# Tuning a minibinder against a Desulfobotulus DUF3303 protein

A phenylalanine on a loop, with binder side chains gathered around its ring, is the landmark of this site on a DUF3303 domain-containing protein from Desulfobotulus. The binder is a helical minibinder of 94 residues. All structures and binding outcomes here are computed predictions, not laboratory measurements.

Target sequence: MQNIEIIRICAFNEASREEAVIKAREVIETCHNGGEGVAIWTSTDQSTDMLILLKRKGDIPIKSYSMEGLQIADYFSRFGWISHSLWQDIAPMEEKTSG

Starting design: SSALAQVVRAIIEAAERGDVEALEALLRRAQRLFFEEGVPASALNELFRGVPPSAGDPSPEGVRELLERLGIDPNMSEEEIEEALRRFRERVQQ

This is the structural model for those sequences.
Amino acid sequence: MQNIEIIRICAFNEASREEAVIKAREVIETCHNGGEGVAIWTSTDQSTDMLILLKRKGDIPIKSYSMEGLQIADYFSRFGWISHSLWQDIAPMEEKTSG
Amino acid sequence: SSALAQVVRAIIEAAERGDVEALEALLRRAQRLFFEEGVPASALNELFRGVPPSAGDPSPEGVRELLERLGIDPNMSEEEIEEALRRFRERVQQ
């Protein structure tokens, strides 16, 4: 069972998203795990939108944001509107069996 | 600005007819215009609380709360909306 935090950013404009992406890459490079478990996605159809995904360890559903997630969400609010949410994988991706 | 007042009036009209696609686009325009006029990020985050300008599902209740935060009544003229927006900017830029 996999749990993630998603920090969705709707940047004020395209320039703000560009700045946010640069800063997000810096955050990944300075993370304790060298960015392992952190991903950055940019929207292809909304040039102001991006995601920061944080993988959480543990098999038990998470009920609260991590300290790291809260700090990221707070900092990135300077670039736009923030949505911070918690997600759980319902089923593992084990589709290697034929059929 | 008159552009922002027009966008706010369009938001009111889109909410009244339940046009979710138009509403999302208009909320994104409003955020951009407020930002370009110098409204601080913290004020914008508070203003849009519950009415995300991103790929969320804006609700009539969220729009009503946004208008209340701006001091705007849905029946206001464009001139009255412009004055309310001027007062809002003065409040948040002090």

That phenylalanine is target Phe12. At the start it meets Gln31 and Phe35 from binder helix 2, and Ala41 and Leu44 from helix 3. The binder loop that follows lies against the target's strand residues Cys10 and Trp81. Each trial makes one mutation in the current lead, the best design so far, and is judged against it.

## Trial 1: R28L

Binder Arg28, in helix 2, rests against target Cys10 and Gln46, hydrogen-bonds to Thr48 and forms a salt bridge with Asp49. Replacing it with leucine is predicted to impair binding, and the starting design stays.

The variant has no reliable placement on the target. Leucine keeps some hydrocarbon bulk but supplies neither charge nor hydrogen bonds, which probably matters at this polar patch.

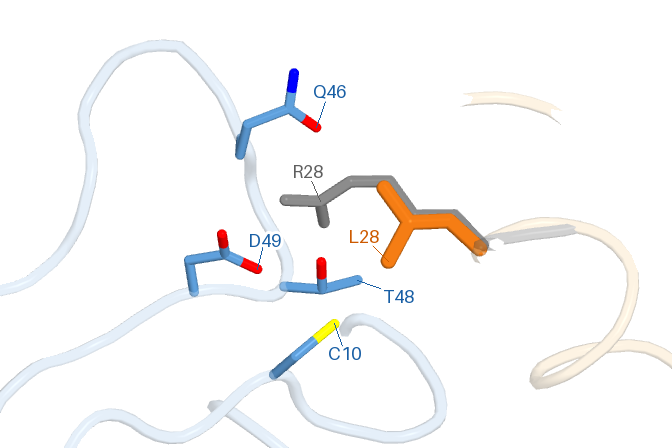
R28L overlaid on the earlier pose, with the old side chain in gray, the new one in orange and target Cys10, Gln46, Thr48 and Asp49 in blue. These views use one predicted model apiece and draw its polar contacts as dashes; only those that persist from model to model count as bonds in the text.

## Trial 2: F48Y

Binder Phe48, in helix 3, only grazes target Trp81, and tyrosine adds a hydroxyl to its ring. The variant is expected to be a stronger binder and becomes the current lead.

Tyr48 still makes only marginal contact with Trp81, while binder Arg32 now leans on target Asn13. A more polar ring may suit the edge of an interface, but the contacts offer no clear explanation.

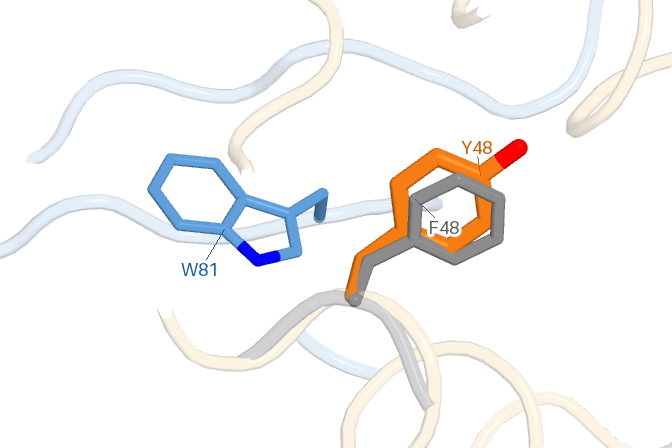
F48Y beside target Trp81.

## Trial 3: P52L

Leucine replaces Pro52, a binder loop residue that sits against target Trp81. Predicted binding is greatly impaired, so proline stays.

No dependable bound arrangement emerges. Both residues are nonpolar, but proline also restricts the backbone, and it may hold the loop in a shape that fits the tryptophan.

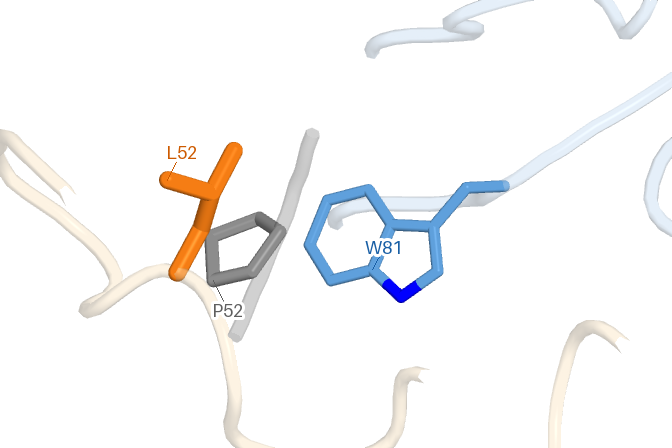
P52L superimposed on the earlier pose, next to target Trp81.

## Trial 4: A55S

Ala55, in the same binder loop, has no lasting contact with the target. With serine here, the design is inferior by the score and is set aside.

Ser55 brushes target Ser83, and binder Leu27 and Gln31 gain contact with Trp81. However, hydrogen bonds from binder Arg28 to target Thr48 and from binder Gln31 to the backbone of target Ala11 disappear, as does the contact of binder Arg32 with Asn13. The binder seems to shift, giving up more than it gains.

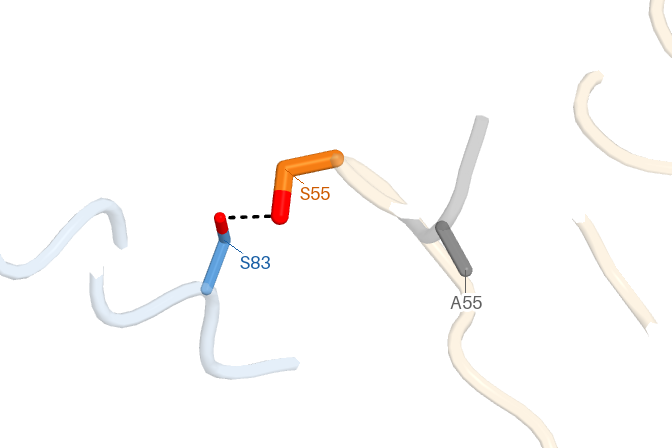
A55S near target Ser83, with the old binder overlaid on the new pose.

## Trial 5: L47A

Binder Leu47, in helix 3, makes no consistent target contact. Shortening it to alanine is expected to give a much weaker binder, and the mutation is dropped.

The modelled complex becomes uncertain, which direct contacts cannot explain. Leu47 may support the binder's own core and so position its neighbours at the interface.

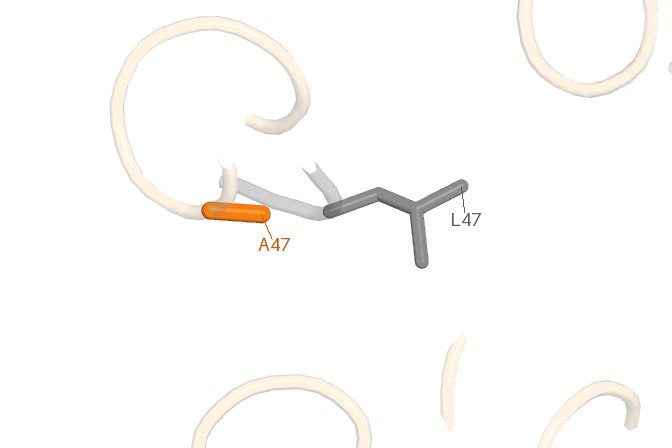
L47A, with no target residue near enough to be drawn.

## Trial 6: D57N

Asp57 is a binder loop residue without a persistent partner on the target. Asparagine keeps its shape and removes its charge. This is predicted to impair binding, so the current lead stands.

Asn57 also stays clear of the target. Binder Gln31 gains packing and a backbone hydrogen bond with target Trp81, and binder Asn45 settles against Ser77, but binder Arg32 and Pro53 lose their respective contacts with Asn13 and Cys10. The aspartate may help shape the loop, though these mixed changes leave the cause open.

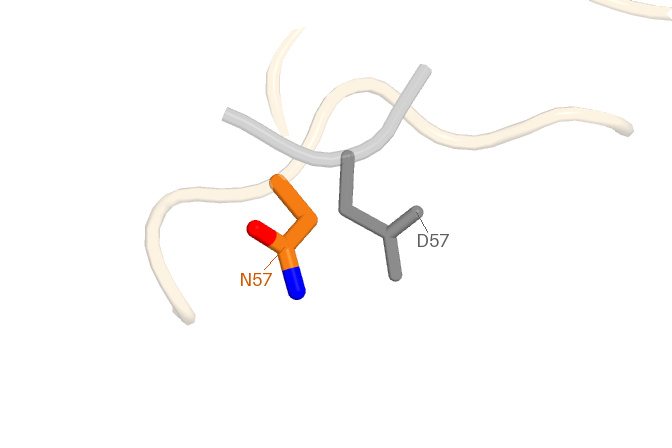
D57N, too far from the target for any of its residues to appear.

## Trial 7: F35H

Binder Phe35, in helix 2, lies against target Phe12 and Asn13. Histidine offers a smaller, more polar ring. The result is far inferior by the score and is discarded.

The binder no longer docks convincingly, perhaps because histidine cannot reproduce the nonpolar fit of a phenyl ring against Phe12.

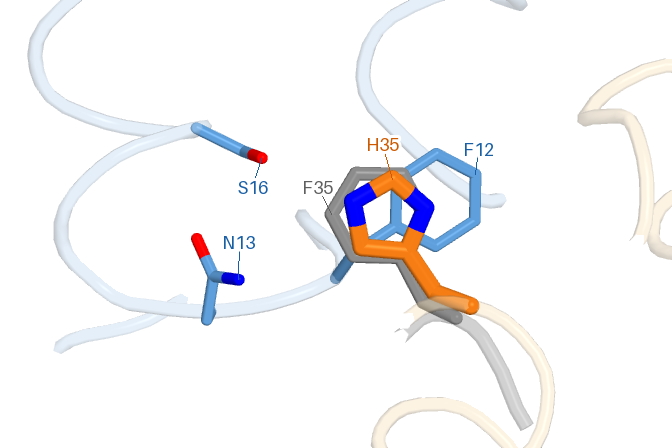
F35H with target Phe12, Asn13 and Ser16.

## Trial 8: N45D

Binder Asn45, in helix 3, hydrogen-bonds to the backbone of target Ser77. Mutation to the similarly sized aspartate is predicted to impair binding severely, and asparagine is kept.

The variant's position is unresolved. An amide can donate a hydrogen bond to a backbone carbonyl, whereas a charged carboxylate cannot, so the loss of a well-placed donor is a likely cause.

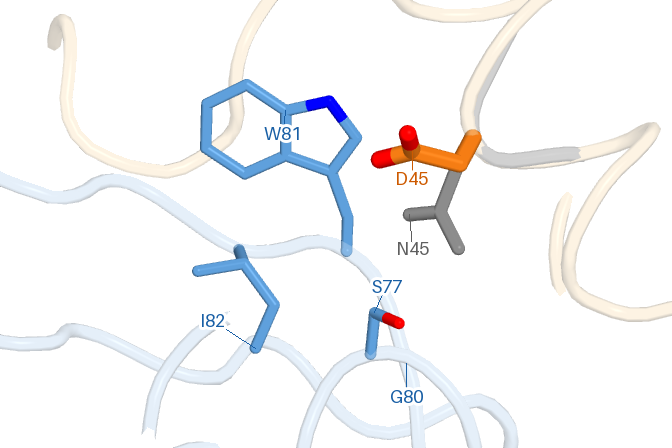
N45D laid over the earlier pose, with target Ser77, Gly80, Trp81 and Ile82.

## Trial 9: R28N

In the current lead, binder Arg28 touches target Gln46, bonds to Thr48 and pairs with Asp49, while lying near the like charge of target Arg8. Asparagine is polar, neutral and shorter. The variant is expected to be a far weaker binder and is not kept.

No trustworthy pose results. Any relief from repulsion by Arg8 is apparently outweighed, since asparagine, like leucine, lacks the reach and positive charge that suit Asp49.

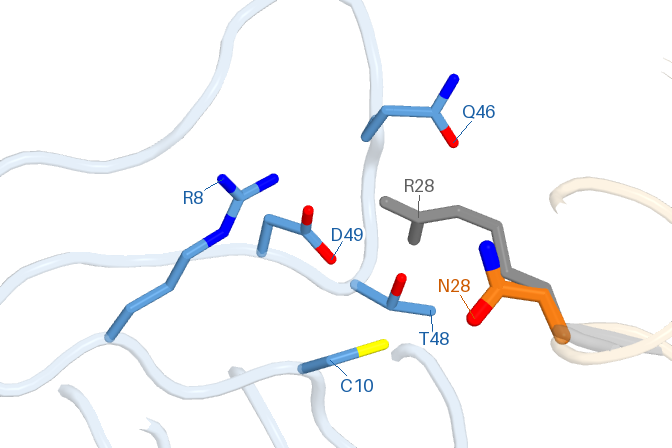
R28N on the earlier pose, among target Arg8, Cys10, Gln46, Thr48 and Asp49.

## Trial 10: F35L

The ring of binder Phe35, against target Phe12 and Asn13, gives way to a branched leucine. Predicted binding falls sharply, leaving the current lead unchanged.

The complex cannot be modelled with confidence. Hydrophobicity alone seems insufficient here, and the flat face of the ring probably contributes.

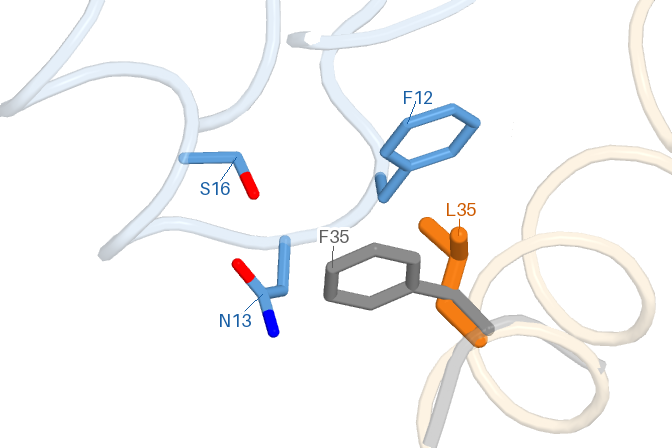
F35L overlaid on the earlier pose, facing target Phe12, Asn13 and Ser16.

## Trial 11: F35K

Lysine puts a flexible, positively charged chain where binder Phe35 meets target Phe12 and Asn13. By the score this design is greatly inferior, and it is dropped.

Its placement is unreliable. Lysine likely sacrifices the ring packing while bringing a charge that is costly to shield from water.

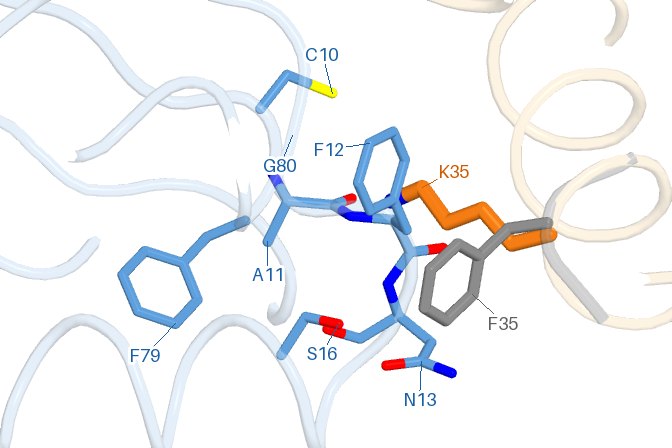
F35K on the earlier pose, with nearby target residues including Phe12, Asn13, Phe79 and Gly80.

## Trial 12: R32D

Binder Arg32, in helix 2, contacts target Asn13 and forms a salt bridge with Glu14. Aspartate reverses its charge. A much weaker binder is expected, so arginine remains.

No clear bound pose is found. The mutation probably turns attraction to Glu14 into repulsion, and the short side chain may also miss Asn13.

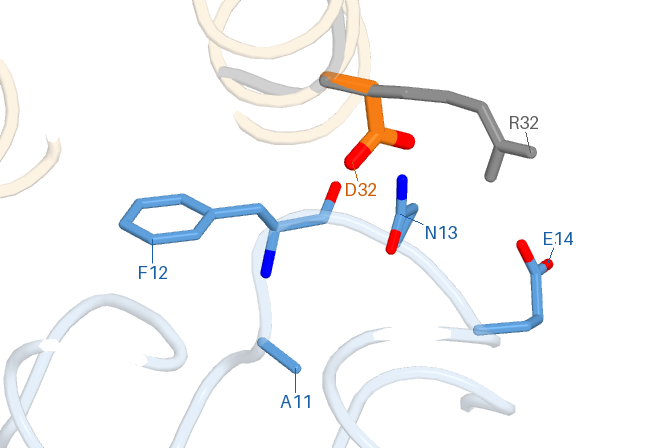
R32D superimposed on the earlier pose, by target Ala11, Phe12, Asn13 and Glu14.

## Trial 13: F35W

Tryptophan enlarges the aromatic surface that binder Phe35 presents to target Phe12 and Asn13. The mutation is predicted to impair binding heavily and is rejected.

The docking becomes doubtful. Aromatic character is apparently not enough either, and the double ring may be too large for a space that fits phenylalanine.

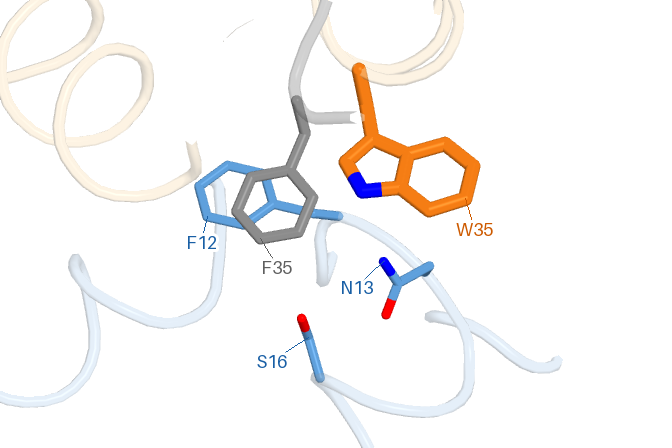
F35W alongside target Phe12, Asn13 and Ser16.

## Trial 14: Q31G

Binder Gln31, in helix 2, hydrogen-bonds to the backbone of target Cys10 and Ala11 and rests on Phe12. Glycine removes the side chain entirely. This is predicted to improve binding greatly, and Q31G joins F48Y in the current lead.

Gly31 itself only skims target Trp81. Elsewhere, binder Tyr48 and Ser54 now pack against that tryptophan, and the backbone of binder Leu44 hydrogen-bonds to it. Removing the glutamine plausibly makes room for Trp81 to settle against the binder. That fit appears to outweigh both the lost hydrogen bonds and glycine's usual cost to helix stability.

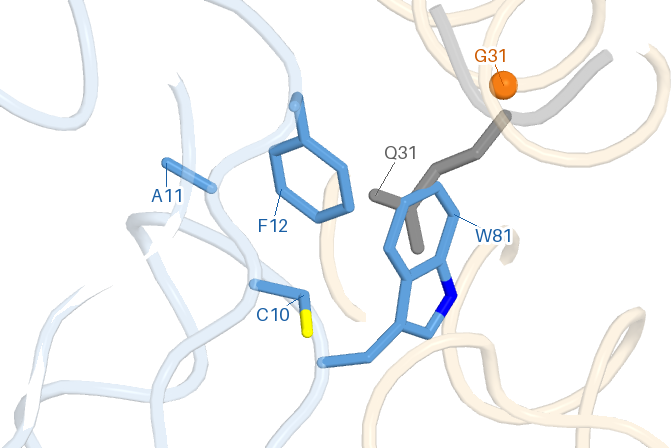
Q31G with target Cys10, Ala11, Phe12 and Trp81.

## Trial 15: A41Q

Binder Ala41, in helix 3, tucks against target Phe12 and Arg78. With the longer, polar glutamine in its place, the design is far inferior by the score, and alanine stays.

The variant finds no convincing position. A methyl group probably fills the available space, so a longer chain could push the helix away.

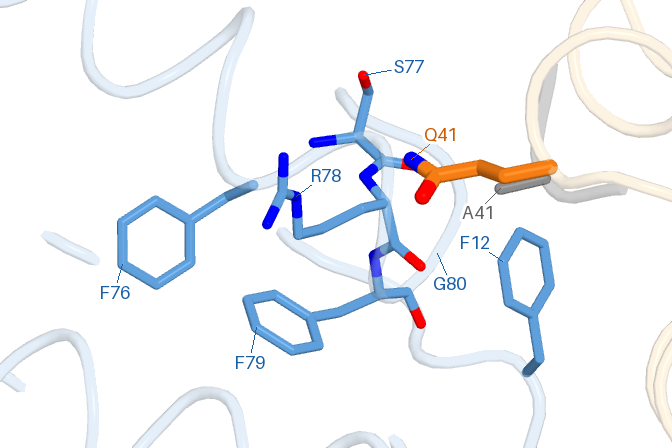
A41Q laid over the earlier pose, near target Phe12 and the stretch from Phe76 to Gly80.

## Trial 16: F35Y

Tyrosine retains the ring that binder Phe35 holds against target Phe12 and Asn13 and adds a hydroxyl at its tip. The variant is expected to bind much more weakly and is set aside.

Its pose is uncertain. The hydroxyl may lack room or a hydrogen-bond partner. Together with histidine, leucine, lysine and tryptophan, this suggests a site selective for both the size and the nonpolar ring of phenylalanine.

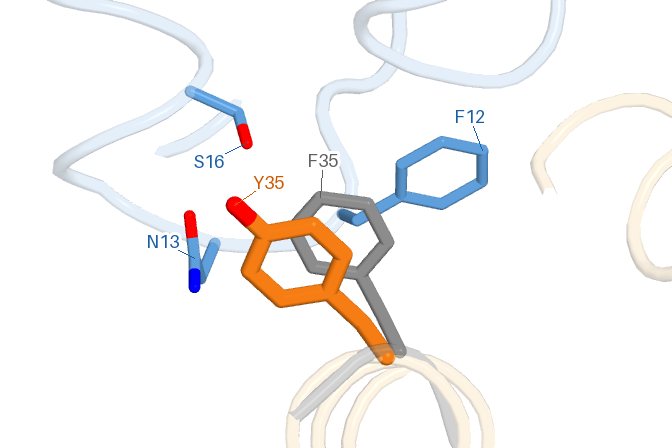
F35Y on the earlier pose, beside target Phe12, Asn13 and Ser16.

## Trial 17: N45Y

Binder Asn45, hydrogen-bonded to the backbone of target Ser77, becomes a bulky tyrosine. The change is predicted to impair binding greatly, and the current lead is retained.

No reliable complex emerges. Tyrosine can donate a hydrogen bond, but from much farther out, so like aspartate it probably fails to put a donor where Ser77 can accept it.

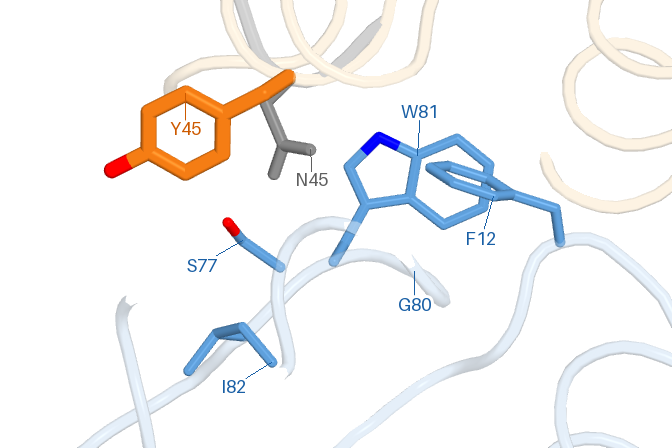
N45Y overlaid on the earlier pose, with target Phe12, Ser77, Gly80, Trp81 and Ile82.

## The final design: F48Y/Q31G

The best design overall carries F48Y/Q31G. It is expected to be a far stronger binder than the starting design, and its interface is modelled with confidence.

Final sequence: SSALAQVVRAIIEAAERGDVEALEALLRRAGRLFFEEGVPASALNELYRGVPPSAGDPSPEGVRELLERLGIDPNMSEEEIEEALRRFRERVQQ

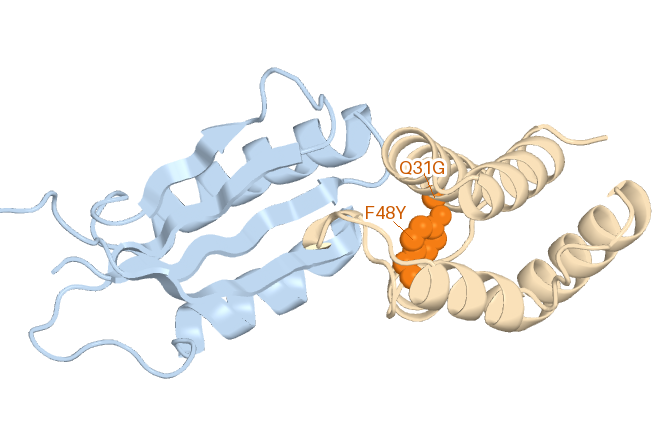
The whole final complex, with the target in pale blue, the binder in pale orange and the F48Y/Q31G changes as orange spheres.

## What this target wants from a binder

Around target Phe12, the predictions favor close nonpolar packing from binder Phe35, Ala41 and Leu44, with phenylalanine specifically at 35 and a small residue at 41. Around target Trp81, they favor glycine at binder position 31, probably for the room it leaves, and tyrosine at 48. Binder Pro53 and Ser54 cover Trp81 and Cys10, and Ser54 also hydrogen-bonds to the backbone of target Ile82.

The favored polar contacts pair binder Arg28 with target Thr48 and Asp49, and binder Arg32 with target Glu14, so both positions appear to need a long, positive side chain. Binder Asn45 supplies a short amide for the backbone of target Ser77. Binder Glu36 also hydrogen-bonds to target Asn13, although no trial tests its value.

The predictions argue against removing either arginine's charge, replacing Phe35 or Asn45, or enlarging Ala41. They also favor keeping Pro52 in the loop and leaving Leu47, Ala55 and Asp57 alone, since even a residue with no steady target contact may help hold the binding surface in shape.